# Mutating a minibinder against a RelE/StbE family toxin

The target is an addiction module toxin of the RelE/StbE family, from the Patescibacteria group.

Target sequence: MQNKYFVYIPKKPRKSVIKIPQPWQKRILDVLTALETNPFLGEKMHADMADRRKIVIWPYRIIYRIKEKEGIIEVLEIDHRQNMPYK

Starting binder sequence: QSEREREEEIRRLRERLSIIQFKILELEAEEEGRPSREVEEQIEELEEAYEELRQKLAKLERSS

The predicted pose of the binder on its target:
């Protein structure tokens, strides 16, 4: 059987992405859809955020967490790189 | 068996939730630029369906 991850987008990152102008909004949504079958697409973050990965769609960044045991990807942040305190 | 049936139902619910979630996002993005009562009604219907399915999924995942 095909093991597909469920990508969950909570309200905060959802509100962020709907305000992002085109074409970045579409690119971000396409990447989020791709995570369903490519959960490790993003780059691992630093050790104190070891369960988290990031994808940069300049000037925006997506931060997400893989709950591998559950088959779930939880989107944590979608924001402009200048607004994020963690690089 | 019942374990296989449970896993199949979880997979189906997750697929439906994903489709509904991304459709809501697309509609919300369109409404942000140009509000429409028709689009608002579609979002409300999809949000209701999403919540119903999410509750069913939560019950199935707890019963493992």
């Amino acid at each position: 059987m095909q093991n597909k991850y469920f990508v969950y987008i909570p309200k905060k990152p959802r509100k962020s992405v709907i305000k992002i102008p085109q074409p970045w909004q579409k690119r971000i949504l396409d990447v989020l859809t791709a995570l369903e079958t490519n959960p490790f697409l993003g780059e691992k973050m630093h050790a104190d955020m070891a369960d988290r990965r990031k994808i940069v769609i300049w000037p925006y960044r997506i931060i997400y967490r893989i709950k591998e045991k559950e088959g779930i990807i939880e989107v944590l942040e979608i924001d402009h790189r200048q607004n994020m305190p963690y690089k | 068996q019942s374990e296989r049936e449970r896993e199949e139902e979880i997979r189906r619910l997750r697929e439906r939730l994903s489709i509904i979630q991304f459709k809501i996002l697309e509609l919300e993005a369109e409404e942000e630029g140009r509000p429409s009562r028709e689009v608002e009604e579609q979002i409300e219907e999809l949000e209701e369906a999403y919540e119903e399915l999410r509750q069913k999924l939560a019950k199935l995942e707890r019963s493992s």

All structures and outcomes here are computed rather than measured, with each mutation judged by comparing predicted interfaces.

## Design 1: V39T

Binder V39 sits in helix 2 and has no consistent contact with the target. With threonine there, predicted binding is essentially unchanged.

T39 also stays clear of the target, which probably explains why trading a methyl group for a hydroxyl matters so little. The starting binder remains the parent sequence, the one on which new mutations are made and against which they are compared.

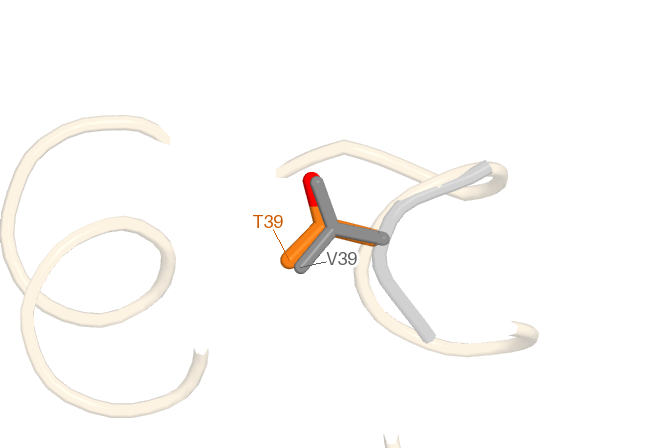
V39T, with the old side chain in gray and the new one in orange; target residues, blue in these close-ups, are too distant to appear here. The close-ups each come from a single predicted structure, whose polar contacts are dashed; the description keeps to bonds found in a majority of the models.

## Design 2: L17N, S18M, F22L, L25W

All four mutations fall in helix 1. Binder L17 and S18 rest against target F6, and S18 also hydrogen bonds to target E36. Binder F22 contacts target I9 and L32, while L25 lies against target R14.

This design is expected to be a weaker binder and is dropped. It cannot be placed reliably on the target, so its contacts are unknown. A polar asparagine beside target F6 or a bulky tryptophan at position 25 could be responsible, but their effects cannot be separated from the rest.

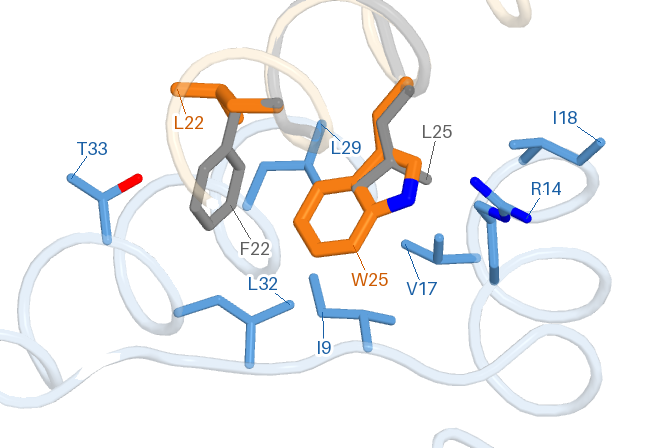
L25W and F22L, with the variant overlaid on the parent's pose, near target I9, R14, I18 and L32.

## Design 3: Q21W

Binder Q21, in helix 1, hydrogen bonds to the backbone of target V7 and I9 and also rests against I9. The tryptophan version is predicted to bind more weakly, so Q21 stays.

No trustworthy binding geometry emerges. A glutamine amide can both donate and accept hydrogen bonds, which suits exposed backbone along a strand. Tryptophan probably cannot reproduce that pairing, however much hydrophobic surface it adds.

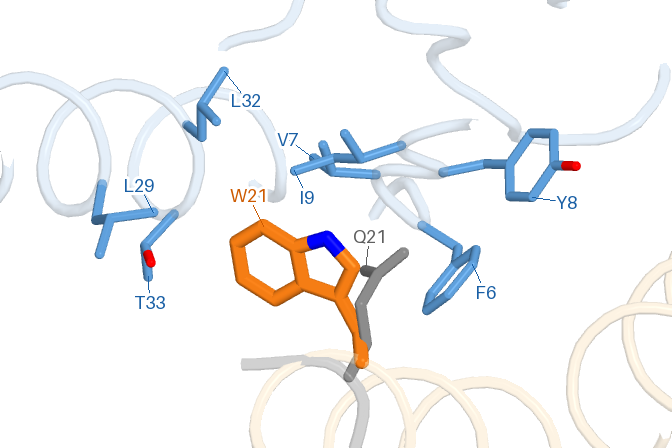
Q21W beside target F6, V7, Y8 and I9.

## Design 4: I10M, I20L, E32Y, R54Y

Binder I10 and I20 in helix 1 and R54 in helix 2 make no lasting target contacts. E32, late in helix 1, only grazes target I18 and K19. The combination is predicted to bind more tightly and becomes the parent sequence.

Binder Y32 now lies against target I18 and K19, and Y54 against target Y8 and I72. M10 brushes target K69 and E70, while L20 stays out of contact. Other contacts shift too: binder Q21 and Y50 pick up target F6, and I24 picks up target R14. Binder S18 loses its hydrogen bond to target E36, and F22 leaves target I9 and L32.

The tyrosines plausibly help by covering nonpolar surface that the charged residues left largely unused, though no single mutation can be given the credit.

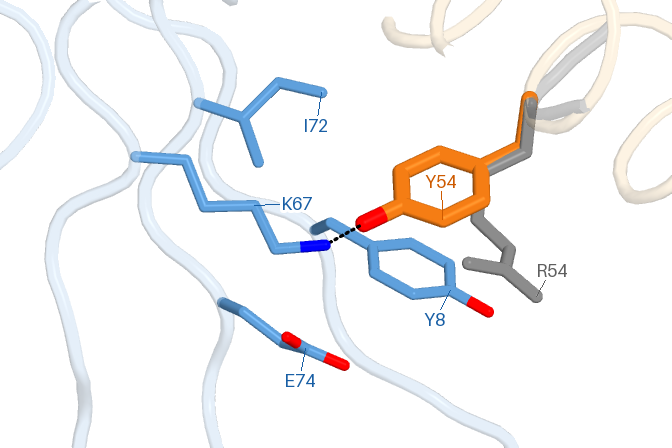
R54Y, with the old binder overlaid on the new pose, among target Y8, K67, I72 and E74.

## Design 5: R14S, L25G, E47W, Y50V

Both chains have an arginine at position 14. Binder R14 contacts target F6 and G71 and hydrogen bonds to the backbone of target E70. Target R14 touches binder L25 and forms a salt bridge with binder E47 in helix 2. Nearby, binder Y50 sits against target F6 and Y8.

The result is expected to be a much weaker binder, and the parent sequence is kept. Its position on the target is uncertain. The mutations remove both charged and nonpolar contact groups and put a flexible glycine in a helix, so several losses may add up.

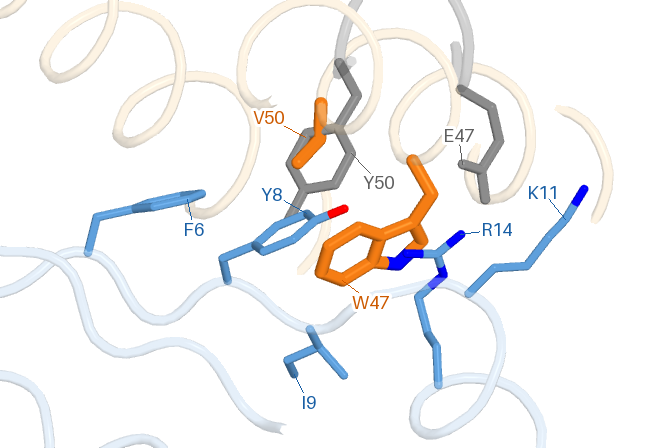
Y50V and E47W with target F6, Y8, I9, K11 and R14.

## Design 6: R14N

Here binder R14 changes alone, at its helix 1 site next to target F6, E70 and G71. With asparagine, the design is predicted to bind more weakly and is set aside.

The model gives no dependable placement. Asparagine can form hydrogen bonds, but it is probably too short to reach the target E70 backbone while also covering F6.

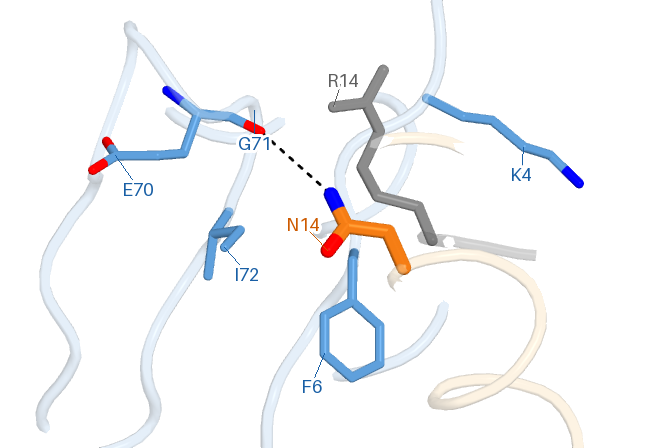
Binder R14N near target K4, F6, E70, G71 and I72.

## Design 7: I24L

Binder I24, in helix 1, leans on target R14. Leucine gives what is expected to be a stronger binder, and I24L joins the parent sequence.

L24 touches the same residue, so the contacts do not explain the gain. Leucine's greater preference for helices is one possible reason.

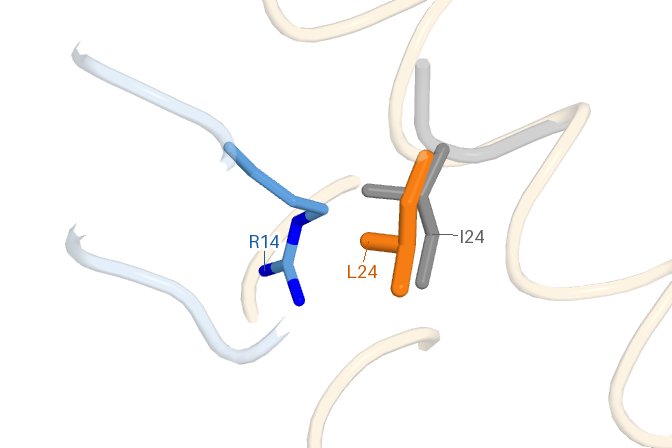
I24L next to target R14.

## Design 8: E61M

Binder E61, near the end of helix 2, contacts target K69 and E70, which puts its negative charge close to that of E70. The methionine design is predicted to bind more weakly and is not kept.

M61 lies against target E70, G71 and I72, and binder A29 gains contact with target I18. However, binder M10 loses target E70, and binder R14 loses both its backbone hydrogen bond to E70 and its contact with target G71. The long side chain may disturb these neighbors enough to outweigh any relief from charge repulsion.

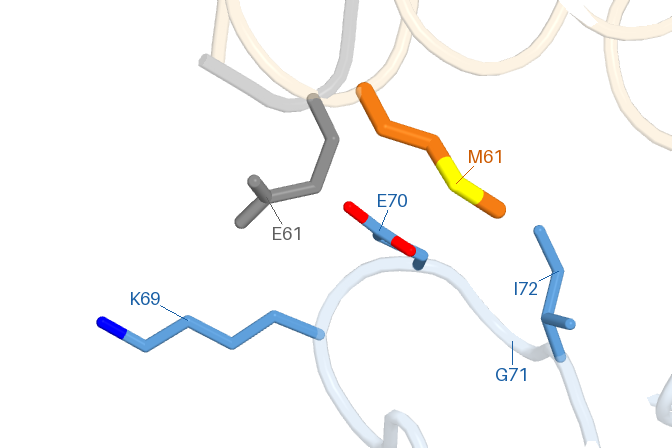
E61M alongside target K69, E70, G71 and I72.

## Design 9: E61W

The same binder glutamate, beside target K69 and E70, now becomes tryptophan. A weaker binder is expected, so the parent sequence stands.

W61 contacts only target E70. Binder S18 regains its hydrogen bond to target E36 and A29 reaches target I18, but binder M10 and Y32 lose target E70 and I18, respectively. A large ring here may shift how the whole binder sits.

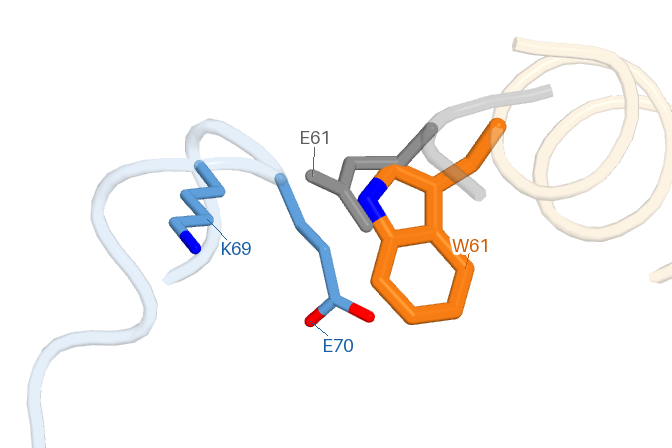
E61W with target K69 and E70.

## Design 10: E28A, E31D, L57I, A58S

In helix 1, binder E28 contacts target R14 and I18 and forms a salt bridge with that arginine, while E31 skims target K15. In helix 2, L57 rests on target I72 and A58 lightly touches target E70. This design is predicted to bind far more weakly and is discarded.

A28 keeps target I18 but loses the arginine, I57 only brushes target E70 and I72, and D31 and S58 make no stable contact. Binder M10, Q21 and Y32 also lose contacts, although Y50 gains a hydrogen bond to the target I9 backbone. The missing salt bridge and looser fit at target I72 are likely contributors, but neither is tested alone.

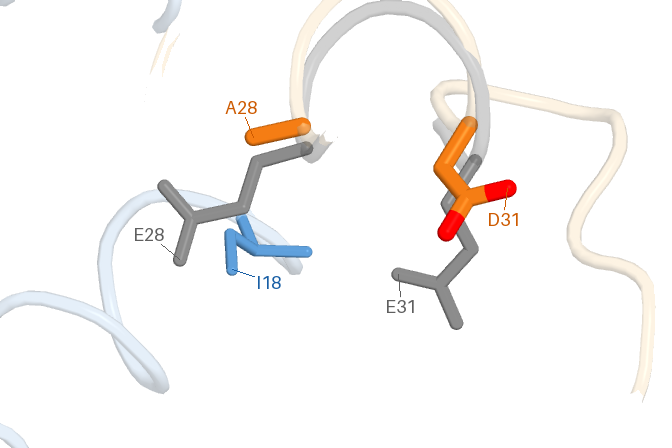
E28A and E31D near target I18, with the old binder overlaid on the new pose.

## Design 11: Y54W

Binder Y54 covers target Y8 and I72 from helix 2. With the larger ring, the design is expected to be a weaker binder, and tyrosine is retained.

W54 contacts target F6 and Y8 but gives up I72. Binder M10, R14 and E28 lose their packing against target E70, G71 and R14, respectively. Tryptophan seems to fit only at the expense of contacts elsewhere.

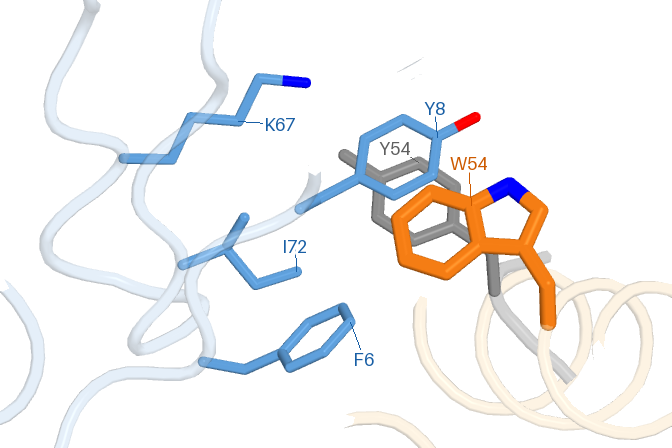
Y54W among target F6, Y8, K67 and I72.

## Design 12: E61A

Binder E61, still against target K69 and the like-charged E70, changes to alanine. This version is predicted to bind more tightly and becomes the parent sequence.

A61 keeps contact with both target residues. Methionine and tryptophan also remove the charge, so that alone cannot explain the gain. Alanine probably relieves the repulsion while being small enough to leave neighboring contacts intact.

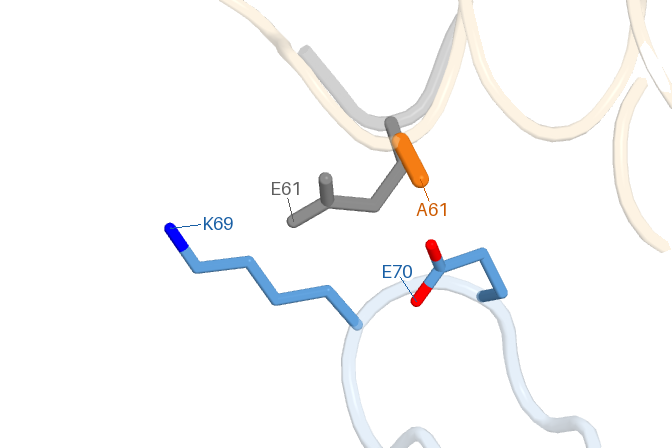
E61A beside target K69 and E70.

## Design 13: E15G, L24V, L25F, E28Y

These mutations all lie in helix 1, where E15 has no regular target partner. Binder L24 grazes target R14 in this parent, L25 rests against it, and E28 forms a salt bridge with it while also touching target I18. A much weaker binder is expected, and none of the mutations is carried forward.

V24, F25 and Y28 all contact target R14. Both rings touch target I18, and F25 also reaches target I9. Yet the salt bridge from position 28 is gone, and binder M10 and Y32 lose target E70 and K19, respectively. G15 remains out of contact but may destabilize the helix. Both designs that replace E28 fare poorly, which suggests that its charge matters, although each carries other mutations.

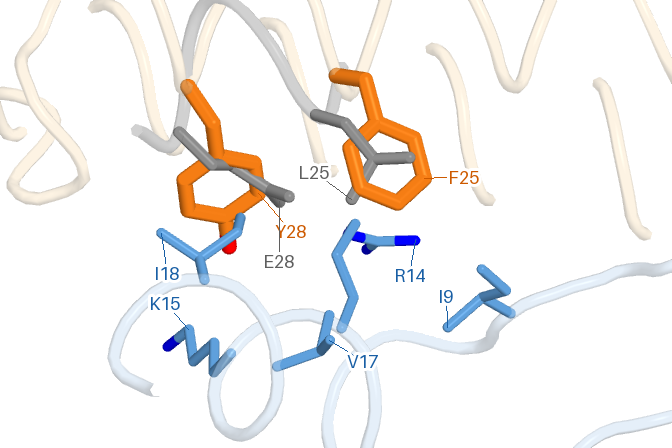
L25F and E28Y with target I9, R14, K15, V17 and I18.

## Design 14: Q21P

Binder Q21 now contacts target F6 and I9 and still hydrogen bonds to the backbone of V7 and I9. With proline, the design is predicted to bind more weakly, so glutamine stays.

P21 makes only glancing contact with target I9 and R14. Binder Y50 and Y54 gain hydrogen bonds to the target I9 backbone and E74, respectively, and Y54 reaches target F6. Meanwhile, binder R14 loses target F6 and G71, and M10 loses target E70. Like tryptophan, proline lacks the side-chain amide that appears to anchor this position, and it may also kink helix 1.

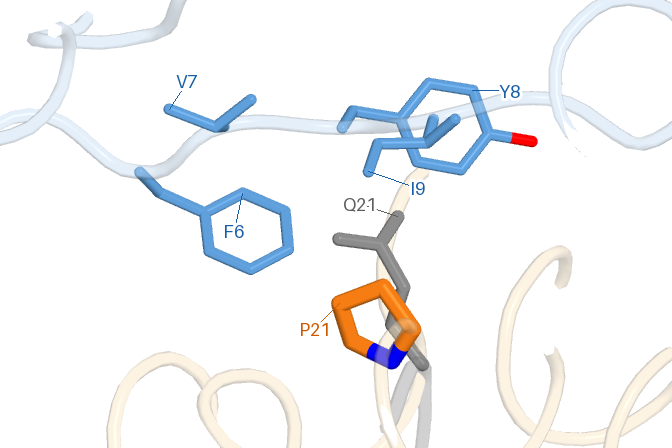
Q21P opposite target F6, V7, Y8 and I9.

## Design 15: Y50F

Binder Y50, in helix 2, sits against target F6 and Y8, and this mutation removes only its hydroxyl. The design is expected to be a stronger binder and takes over as the parent sequence.

F50 keeps both aromatic partners. Binder Q21 gains contact with target Y8, and binder E47 adds a salt bridge to target K11. The site appears to need just the ring, and losing the hydroxyl may let the surrounding residues settle closer.

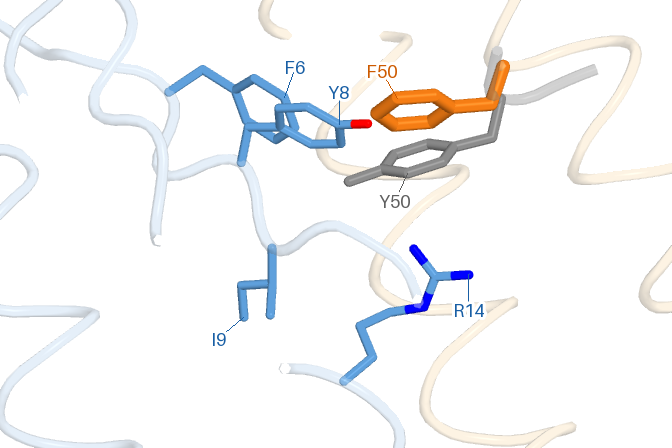
Y50F with target F6, Y8, I9 and R14.

## Design 16: E15D

Binder E15, in helix 1, makes no persistent target contact. The aspartate version is predicted to bind about as tightly as the parent sequence, which is kept.

D15 preserves the charge and also stays off the target, so the interface is probably unaffected.

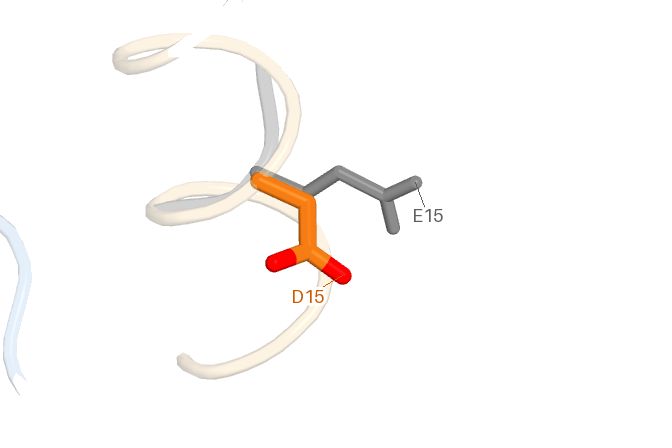
E15D, with no target residue near enough to show.

## Design 17: E40A

Binder E40 lies early in helix 2, without a regular target partner. Alanine makes no appreciable difference to predicted binding and is not adopted.

A40 does not engage the target either. As with V39T, the change seems to fall outside the binding surface.

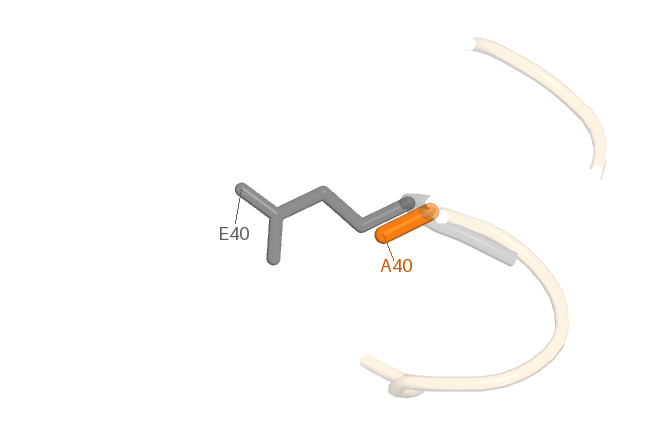
E40A, with no target residue within drawing range.

## The final design and what the predictions favor

The best overall is design 15, which carries I10M, I20L, I24L, E32Y, Y50F, R54Y and E61A. Its interface is confidently modelled, and it is predicted to bind far more tightly than the starting binder.

Final binder sequence: QSEREREEEMRRLRERLSILQFKLLELEAEEYGRPSREVEEQIEELEEAFEELYQKLAKLARSS

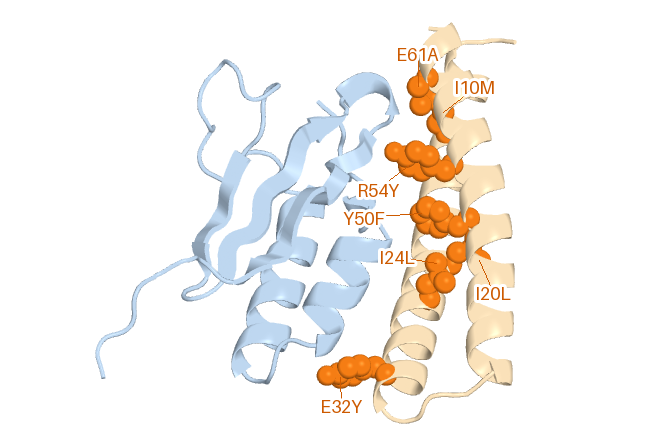
The final complex, with the target in pale blue, the binder in pale orange and side chains that differ from the start as orange spheres.

At the center, the predictions favor backbone hydrogen bonds surrounded by close packing. Binder Q21 supplies an amide for the backbone of target V7 and I9, and the long binder R14 reaches the backbone of target E70. Around them, binder L17, S18 and F50 cover target F6, while F50, Y54 and L57 together cover target Y8 and I72. Phenylalanine is preferred over tyrosine at position 50, and tyrosine over tryptophan at 54.

Along the target helix, the favored designs pair acidic binder residues with basic ones: E28 with target R14, and E47 with target K11 and R14. Binder L24 and L25 lie against that arginine, and Y32 covers target I18 and K19. Apart from I24L, the evidence here comes from combined mutations, so individual contributions are less certain. Beside target K69 and E70, the predictions favor a small, uncharged residue at binder position 61, with M10 also contacting E70.

The predictions argue against replacing binder Q21, shortening binder R14, or putting large hydrophobic residues at position 61. More tentatively, they disfavor removing the salt bridges or introducing glycine into helix 1. Mild substitutions at binder positions 15, 39 and 40, which lie off the interface, leave predicted binding about the same.